# Reading an antibody interface with an anti-sigma factor antagonist

An arginine projects from one of the target's helices, and the starting antibody closes in around it. The heavy chain offers it hydrogen bonds, while a light-chain phenylalanine rests against it. The target is an anti-sigma factor antagonist from the bacterial candidate phyla, and the binder is an antibody Fv, a pair of heavy and light variable domains.

Target sequence: MRFTVEIRDGVLLVSLLADLTFDWFMEFDEQIRQALAPQVTHGILDLSRAHHLDSSGLGVIARLHRDLKARGGGLILAGVVPPIDNLLQMVGFHHHLRMYPTLEEALATLRLAPRTPQN

Starting design: VH: QVQLVQSGAEVRKPGASTKVSCKASGYTSTKYIMHWVRQAPGQGLEWMGIIYPRLGTPTYAQKLQGRVTMTRDTSTSTVYMELSSLRSEDTAVYYCARNLRPKYQFQFNLGYWGQGTLVTVSS VL: QSVLTQPSSVSGTPGQRVTISCSGSSSNIGVMGVNWYQQLPGTAPKLLIYGNNNRPSGVPDRFSGSKSGTSASLAISGLQSEDEADYYCAALDIIEFGAVFGGGTKLTVL

Here is the predicted structure of the unmutated complex.
């Protein structure tokens, strides 16, 4: 198993268990599509167990963010610590997606979302 | 050897639809995203969207959302692009294109192109 | 209106070095690699440069690319008459998700 999916507090929670790369990004995208119920608008992608992302992994993350934004929400990245933090900053994702060191911090931000801007 | 062979030129009236095919050969199609790109006469390149070769939802350019549909037939290694509610500004050469390698596909490095299909929208 | 900005034309004489600029933003060139395409009249585009500075097999080493921040440059050294073509930069835009192209640069070899 390369990732897990659950709905937690009305939010899509996806946890990577391996690096999201070119050899399985299409399966990831398909399974996320199947799991994504119409009423879900926000997601968290927990990267704490990934060590690297290639351009396919980065592209799938960007696509998921676009899909959630089209629903009125967006994607937040959690578990963003070195080395994945350094990678995401080097490619500039921190300018465009919200990122947090822990899942708990990301969840807390969504609990504040109805009262404050998230984007 | 990688080949992308497209269907022939079409003439359509405004308000009609067009459906362009792209048959792939010479590679393992399940590893590669297929892109559609168009070019109006005398104009630049415009990306239309992507379709995965096996499963998954196509992604369309925002300006074409609602008018474009991309489908696939895996048994014939063929992808299709259908554009509806045609307008004169949809007159263009339509290309299918594939990334150079499975790695770096989301850098959209389109190394292989079909020959192009001219679609003319005129009354 | 192209998302990436290129000059509409450049020119040079055989043997010269010419450059073609491409200006984008933090959501496209600033995040992902930039690609360059050559298009000869009546033909499909041909990939010249990918990932900022890599050449596909068969592209002469007189073509080179670079990126700095949100801008990119294609350089052609030892200019030849067959280099006369249209040139396009392209990148993934991660906010709108999709390929964005420059408007194209017509290169004339004098």
């Amino acid at each position: 198993m390369r990732f897990t999916v659950e709905i937690r507090d009305g939010v899509l929670l996806v946890s990577l268990l391996a690096d999201l790369t070119f050899d399985w990004f299409m399966e990831f995208d398909e399974q996320i599509r199947q799991a994504l119920a119409p009423q879900v608008t926000h997601g968290i992608l927990d990267l704490s167990r990934a060590h690297h992302l290639d351009s396919s992994g980065l592209g799938v993350i960007a696509r998921l963010h676009r899909d959630l934004k089209a629903r009125g929400g967006g994607l937040i990245l959690a578990g963003v610590v070195p080395p994945i933090d350094n990678l995401l900053q080097m490619v500039g994702f921190h300018h465009h997606l919200r990122m947090y060191p822990t899942l708990e911090e990301a969840l807390a931000t969504l609990r504040l979302a109805p009262r404050t801007p998230q984007n | 050897q990688v080949q992308l062979v497209q269907s022939g030129a079409e003439v359509r009236k405004p308000g009609a639809s067009t459906k362009v095919s792209c048959k792939a050969s010479g590679y393992t199609s399940t590893k590669y995203i297929m892109h559609w790109v168009r070019q109006a006469p005398g104009q630049g390149l415009e990306w239309m969207g992507i379709i995965y070769p096996r499963l998954g939802t196509p992604t369309y350019a925002q300006k074409l959302q609602g008018r474009v549909t991309m489908t696939r037939d895996t048994s014939t290694s063929t992808v299709y692009m259908e554009l509806s509610s045609l307008r004169s500004e949809d007159t263009a050469v339509y290309y299918c294109a594939r990334n150079l390698r499975p790695k770096y596909q989301f850098q959209f490095n389109l190394g292989y192109w079909g020959q192009g299909t001219l679609v003319t929208v005129s009354s | 209106q192209s998302v990436l900005t290129q000059p509409s034309s450049v020119s040079g004489t055989p043997g010269q070095r010419v450059t073609i600029s491409c200006s984008g933003s933090s959501s496209n060139i600033g995040v992902m690699g930039v690609n360059w395409y050559q298009q000869l009249p009546g033909t499909a585009p041909k990939l010249l440069i990918y990932g900022n500075n890599n050449r596909p097999s068969g592209v002469p080493d007189r073509f080179s690319g670079s990126k700095s921040g949100t801008s990119a440059s294609l350089a052609i050294s030892g200019l030849q008459s067959e280099d006369e073509a249209d040139y396009y930069c392209a990148a993934l835009d991660i906010i709108e998700f999709g390929a964005v192209f420059g408007g194209g640069t017509k290169l004339t070899v004098l």

That arginine is Arg63. Antibody residues always carry the label heavy or light, and unlabelled residues belong to the target. Numbering runs sequentially along each chain, without an antibody numbering scheme. All structures and binding effects here are computed, not measured. Each trial tests a mutation on the baseline, the best design so far.

## Trial 1: light I95H

Light Ile95, in CDR-L3, lies against the target's His96. With histidine in its place, predicted binding is weaker, and isoleucine stays. The new ring keeps that contact and adds a hydrogen bond to His96, which apparently does not make up for losing a nonpolar side chain.

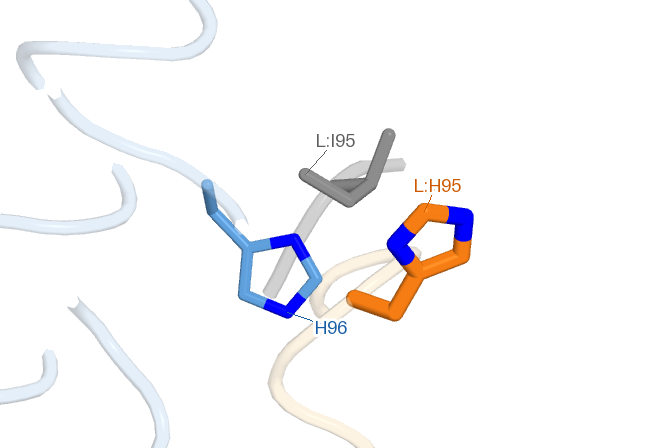
Light I95H beside His96, with the old side chain in gray, the new one in orange and the target in blue. Only one of the repeated predictions is pictured each time, with dashes for its possible hydrogen bonds; only those that persist from model to model count as bonds in the text.

## Trial 2: light I94V

Next door, light Ile94 touches Ala62 and Phe93, and valine shortens it by one carbon. Predicted affinity increases, making this the new baseline. Light Val94 keeps Phe93 and trades Ala62 for Val91. Elsewhere, light Met32 reaches Ser55 and heavy Thr57 adds a hydrogen bond to Arg63, though heavy Phe106 leaves Ser56. The smaller side chain may let the antibody settle more comfortably against the helices.

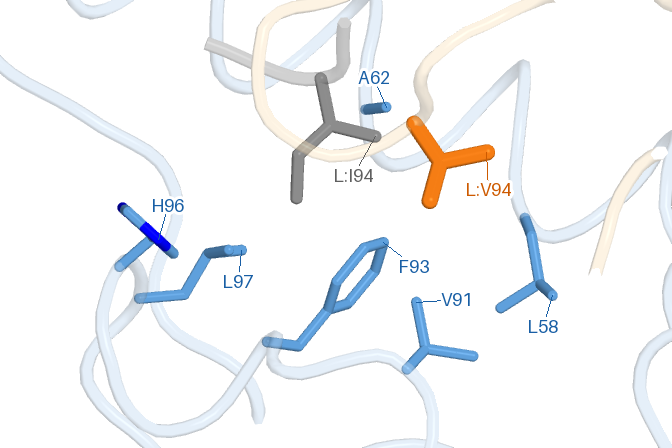
Light I94V among target residues including Ala62, Val91 and Phe93.

## Trial 3: heavy Q107D

Heavy Gln107, in CDR-H3, forms a hydrogen bond with Ser55. Swapping it for aspartate is expected to hurt badly, so the baseline stands. The variant has no reliably modelled position on the target, which leaves the cause uncertain. Aspartate's shorter reach and negative charge are both candidates.

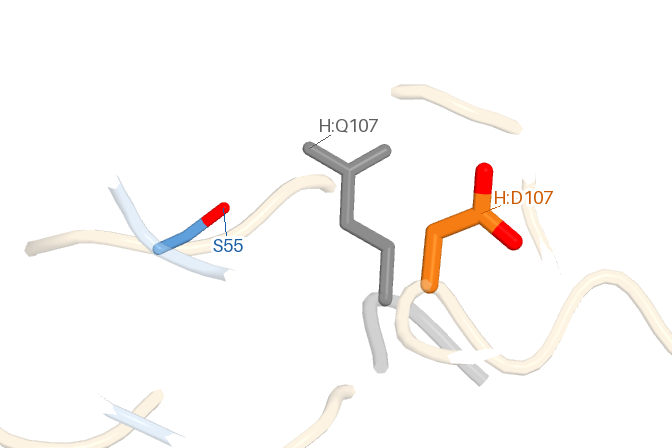
Heavy Q107D with the target's Ser55.

## Trial 4: heavy T57P

In CDR-H2, heavy Thr57 leans on Arg33 and hydrogen-bonds to Arg63 through both backbone and side chain. Computed binding goes up when it becomes proline, and the mutation is carried forward.

Proline gives up those contacts and only grazes Arg71, but its neighbours find new partners. Heavy Tyr52 moves from Asp29 to Arg33, and heavy Leu55 leaves Glu30 to make a backbone hydrogen bond with Arg33. Farther off, heavy Pro102 meets Met26. Because proline restricts the backbone, it may hold the loop in a shape worth more than the lost bonds.

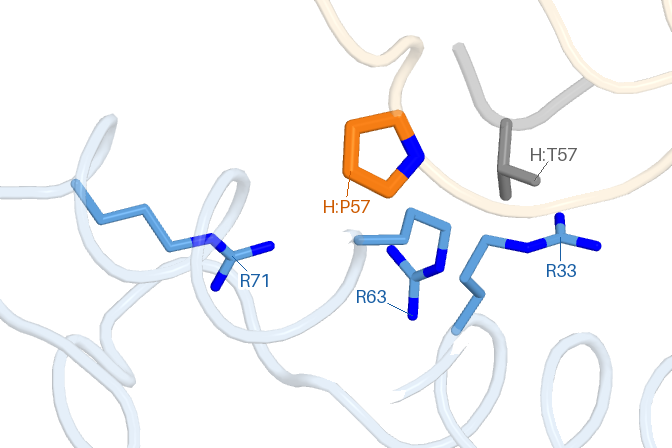
Heavy T57P with Arg33, Arg63 and Arg71 of the target.

## Trial 5: light I95L

Light Ile95 now sits against Gly92, Phe93 and His96. Leucine has the same atoms but branches one carbon farther out. Predicted affinity decreases sharply, and the mutation is dropped.

Leucine keeps those partners and adds Val91, so the local contacts do not explain the loss. In CDR-H3, however, heavy Pro102 and heavy Lys103 lose Met26, and heavy Gln105 loses Phe25. The altered branching may shift how the whole Fv sits.

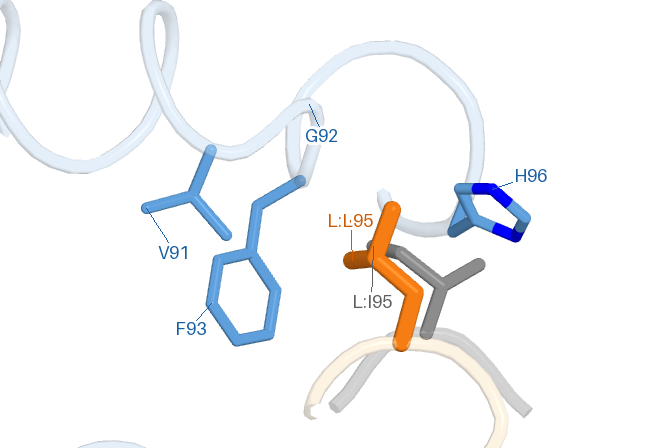
Light I95L beside Val91, Gly92, Phe93 and His96.

## Trial 6: light M32A

Light Met32, in CDR-L1, contacts Ser55. Cutting it back to alanine makes predicted binding much weaker, so methionine remains. Alanine scarcely reaches Ser55. Light Leu92 and light Val94 move in on that serine, but heavy-chain contacts with Met26 and Asp67 are lost. Methionine's long, flexible side chain probably fills space that its neighbours cannot cover without cost.

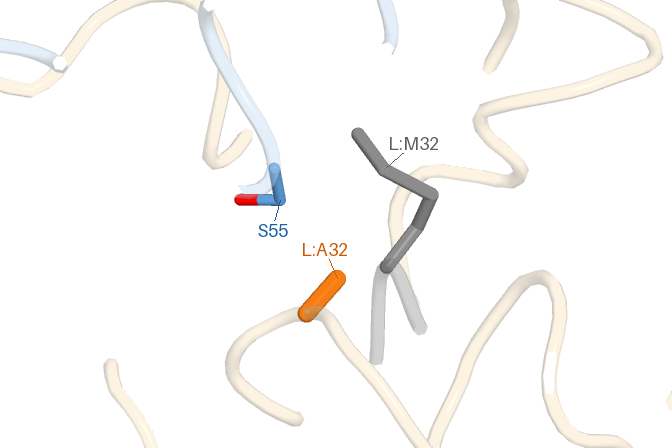
Light M32A next to the target's Ser55.

## Trial 7: light G98A

Light Gly98, in CDR-L3, has no consistent contact with the target. Adding alanine's methyl group is expected to hurt, and glycine is kept. The alanine brushes Arg66, which gains backbone hydrogen bonds from light Glu96 and light Phe97 but loses heavy Gln62. Heavy Thr59 also loses its bond to Asp67. The rearrangement around Arg66 seems to cost more than it returns.

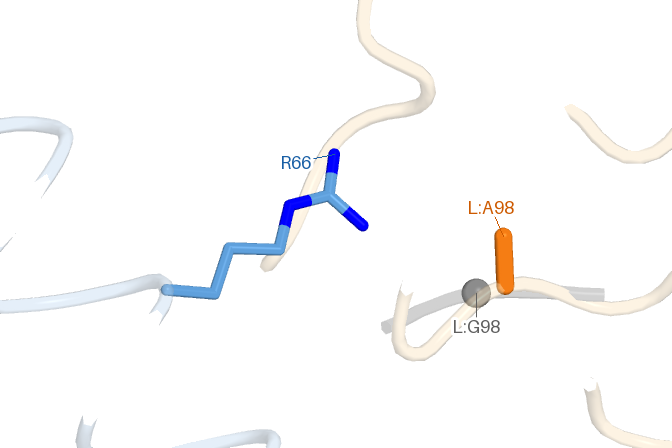
Light G98A near the target's Arg66.

## Trial 8: heavy Y52W

Heavy Tyr52, in CDR-H2, rests against Arg33 and Arg63. With the larger tryptophan there, computed binding goes down steeply, and the baseline is unchanged. The new ring touches Asp29 and Arg63 but not Arg33, and the backbone bond from heavy Leu55 to Arg33 disappears too. The extra bulk likely disturbs the loop's fit around that arginine.

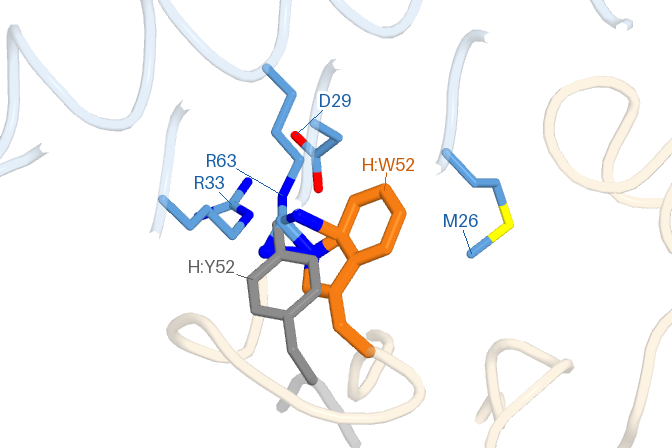
Heavy Y52W with Met26, Asp29, Arg33 and Arg63.

## Trial 9: light I95T

This trial puts threonine at light Ile95, which contacts Gly92, Phe93 and His96. Predicted binding is far weaker, so isoleucine stays. Threonine touches the same residues, but CDR-H3 loses the same Phe25 and Met26 contacts as it does with leucine. Threonine branches like isoleucine while being smaller and more polar, which suggests that branching alone is not enough.

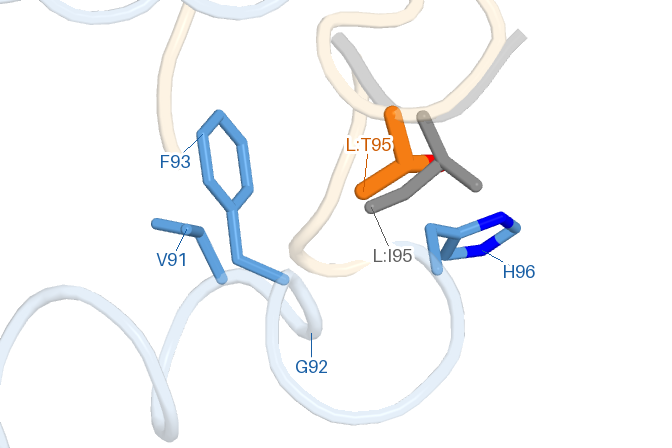
Light I95T against Val91, Gly92, Phe93 and His96.

## Trial 10: heavy G56A

Heavy Gly56, in CDR-H2, makes only glancing contact with Arg33. Changing it to alanine is expected to hurt a great deal, and the mutation is discarded. No dependable model of the complex emerges. Glycine allows backbone angles that other residues resist, and this loop may need them, but that remains a guess.

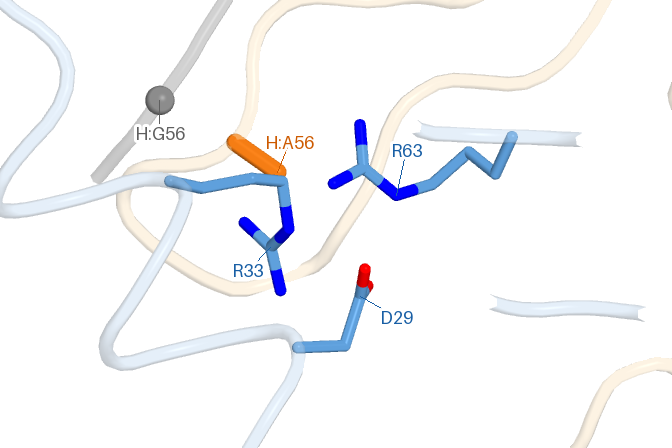
Heavy G56A laid onto the earlier design's pose, near Asp29, Arg33 and Arg63.

## Trial 11: light G30L

Light Gly30, in CDR-L1, makes no lasting contact with the target, and leucine gives it a sizeable nonpolar side chain. Predicted binding is stronger, and the variant becomes the baseline. Light Leu30 now lies against Met90, with no contacts gained or lost elsewhere. The likely benefit is extra hydrophobic contact that leaves the existing interface intact.

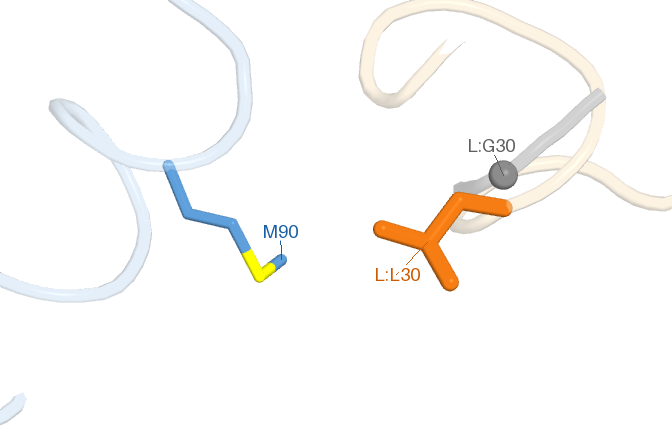
Light G30L beside the target's Met90.

## Trial 12: heavy Y52L

In this baseline, heavy Tyr52 lies against Arg33. Replacing it with leucine decreases predicted affinity greatly, so tyrosine is retained. Leucine only skims Arg33 and Arg63, heavy Leu55 loses its bond to Arg33, and CDR-H3 sheds contacts with Phe25 and Met26. Together with the tryptophan result, this suggests that the spot suits a flat ring of tyrosine's size.

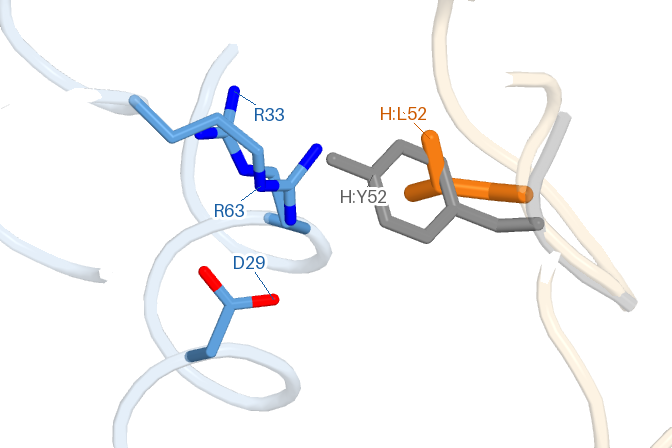
Heavy Y52L with Asp29, Arg33 and Arg63.

## Trial 13: heavy P102H

Heavy Pro102, in CDR-H3, touches Met26. When histidine takes over, computed binding goes down markedly, and proline stays. Histidine finds no stable partner, and heavy Gln105 slips off Phe25. Proline probably supplies both a nonpolar surface for Met26 and a constraint on the loop's shape.

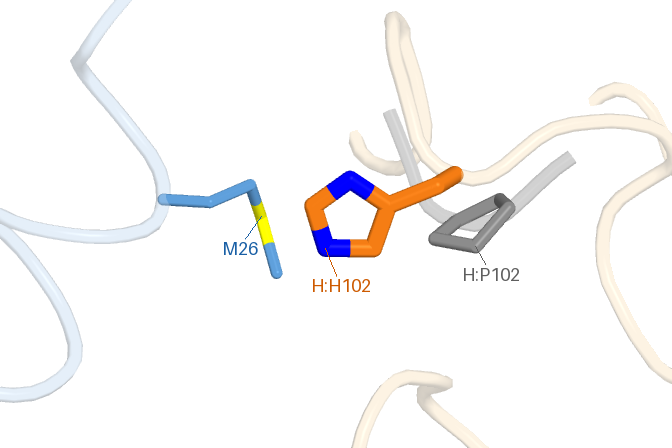
Heavy P102H near the target's Met26.

## Trial 14: light V31A

Light Val31, in CDR-L1, spans Leu58 and Val91. Trimming it to alanine leaves predicted binding much weaker, and the mutation is set aside. Alanine still reaches Val91 but loses Leu58, probably leaving this hydrophobic patch underfilled.

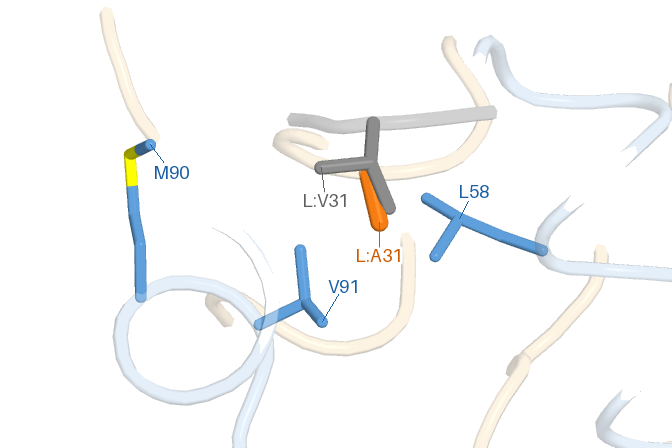
Light V31A with Leu58, Met90 and Val91.

## Trial 15: light F97W

Light Phe97, in CDR-L3, nestles against Ala62, Arg63 and Arg66. With tryptophan here, predicted affinity decreases, so phenylalanine remains. The larger ring keeps those contacts and adds a hydrogen bond to the backbone of Gly59. However, heavy Thr59 loses its packing against Asp67 and heavy Phe106 leaves Asp29, hinting that the bulk displaces the heavy chain.

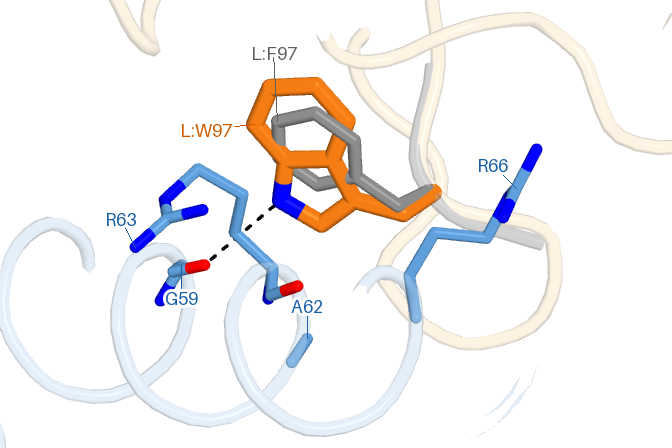
Light F97W among Gly59, Ala62, Arg63 and Arg66.

## Trial 16: light I95T

Threonine again replaces light Ile95 beside Gly92, Phe93 and His96, now in a baseline that carries light Leu30. The mutation is expected to hurt and is not kept. This time threonine loses Phe93 while holding Gly92 and His96. Given the histidine and leucine results, isoleucine's combination of shape and nonpolar bulk seems to matter here.

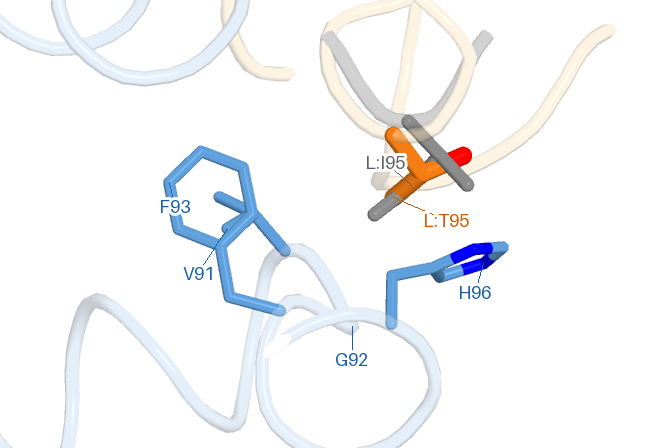
Light I95T with the target's Val91, Gly92, Phe93 and His96.

## The design with heavy T57P, light G30L and light I94V

The best design overall carries these three mutations, and its predicted binding is much stronger than that of the starting antibody. Its interface is modelled with confidence.

Final design: VH: QVQLVQSGAEVRKPGASTKVSCKASGYTSTKYIMHWVRQAPGQGLEWMGIIYPRLGPPTYAQKLQGRVTMTRDTSTSTVYMELSSLRSEDTAVYYCARNLRPKYQFQFNLGYWGQGTLVTVSS VL: QSVLTQPSSVSGTPGQRVTISCSGSSSNILVMGVNWYQQLPGTAPKLLIYGNNNRPSGVPDRFSGSKSGTSASLAISGLQSEDEADYYCAALDVIEFGAVFGGGTKLTVL

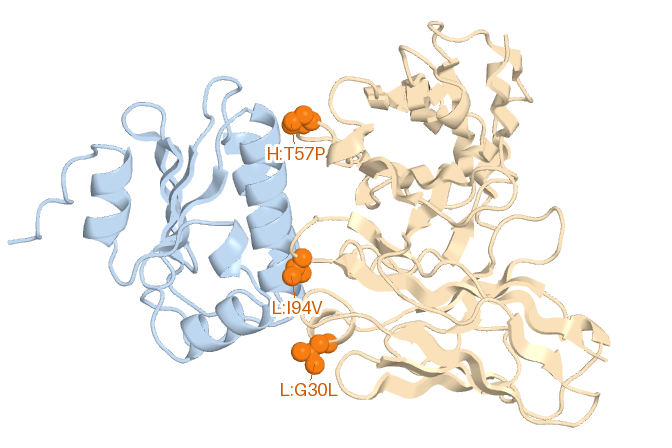
The whole final complex, with the target in pale blue, the antibody in pale orange and the side chains from heavy T57P, light G30L and light I94V as orange spheres.

## What this target wants from a binder

The predictions favor closely fitted nonpolar side chains over the patch formed by Leu58, Met90, Val91 and Phe93. That means leucine at light 30, valine at light 31 and light 94, and isoleucine at light 95, with light Met32 long enough to reach nearby Ser55.

Around the arginines, they favor moderately sized aromatic rings and backbone hydrogen bonds. Heavy Tyr52 and the backbone of heavy Leu55 engage Arg33, from a loop that does best with glycine at heavy 56 and proline at heavy 57. Light Phe97 covers Arg63 and Arg66, and the heavy framework adds hydrogen bonds to Arg66. In CDR-H3, the stretch from heavy Pro102 to heavy Phe106 covers Phe22, Phe25 and Met26, and glutamine is preferred to aspartate at heavy 107.

The predictions argue against enlarging heavy Tyr52 or light Phe97 to tryptophan, trimming light Val31 or light Met32 to alanine, and putting alanine in place of heavy Gly56 or light Gly98. They also warn against trading fit for a hydrogen bond, since several variants gain one while their computed binding goes down.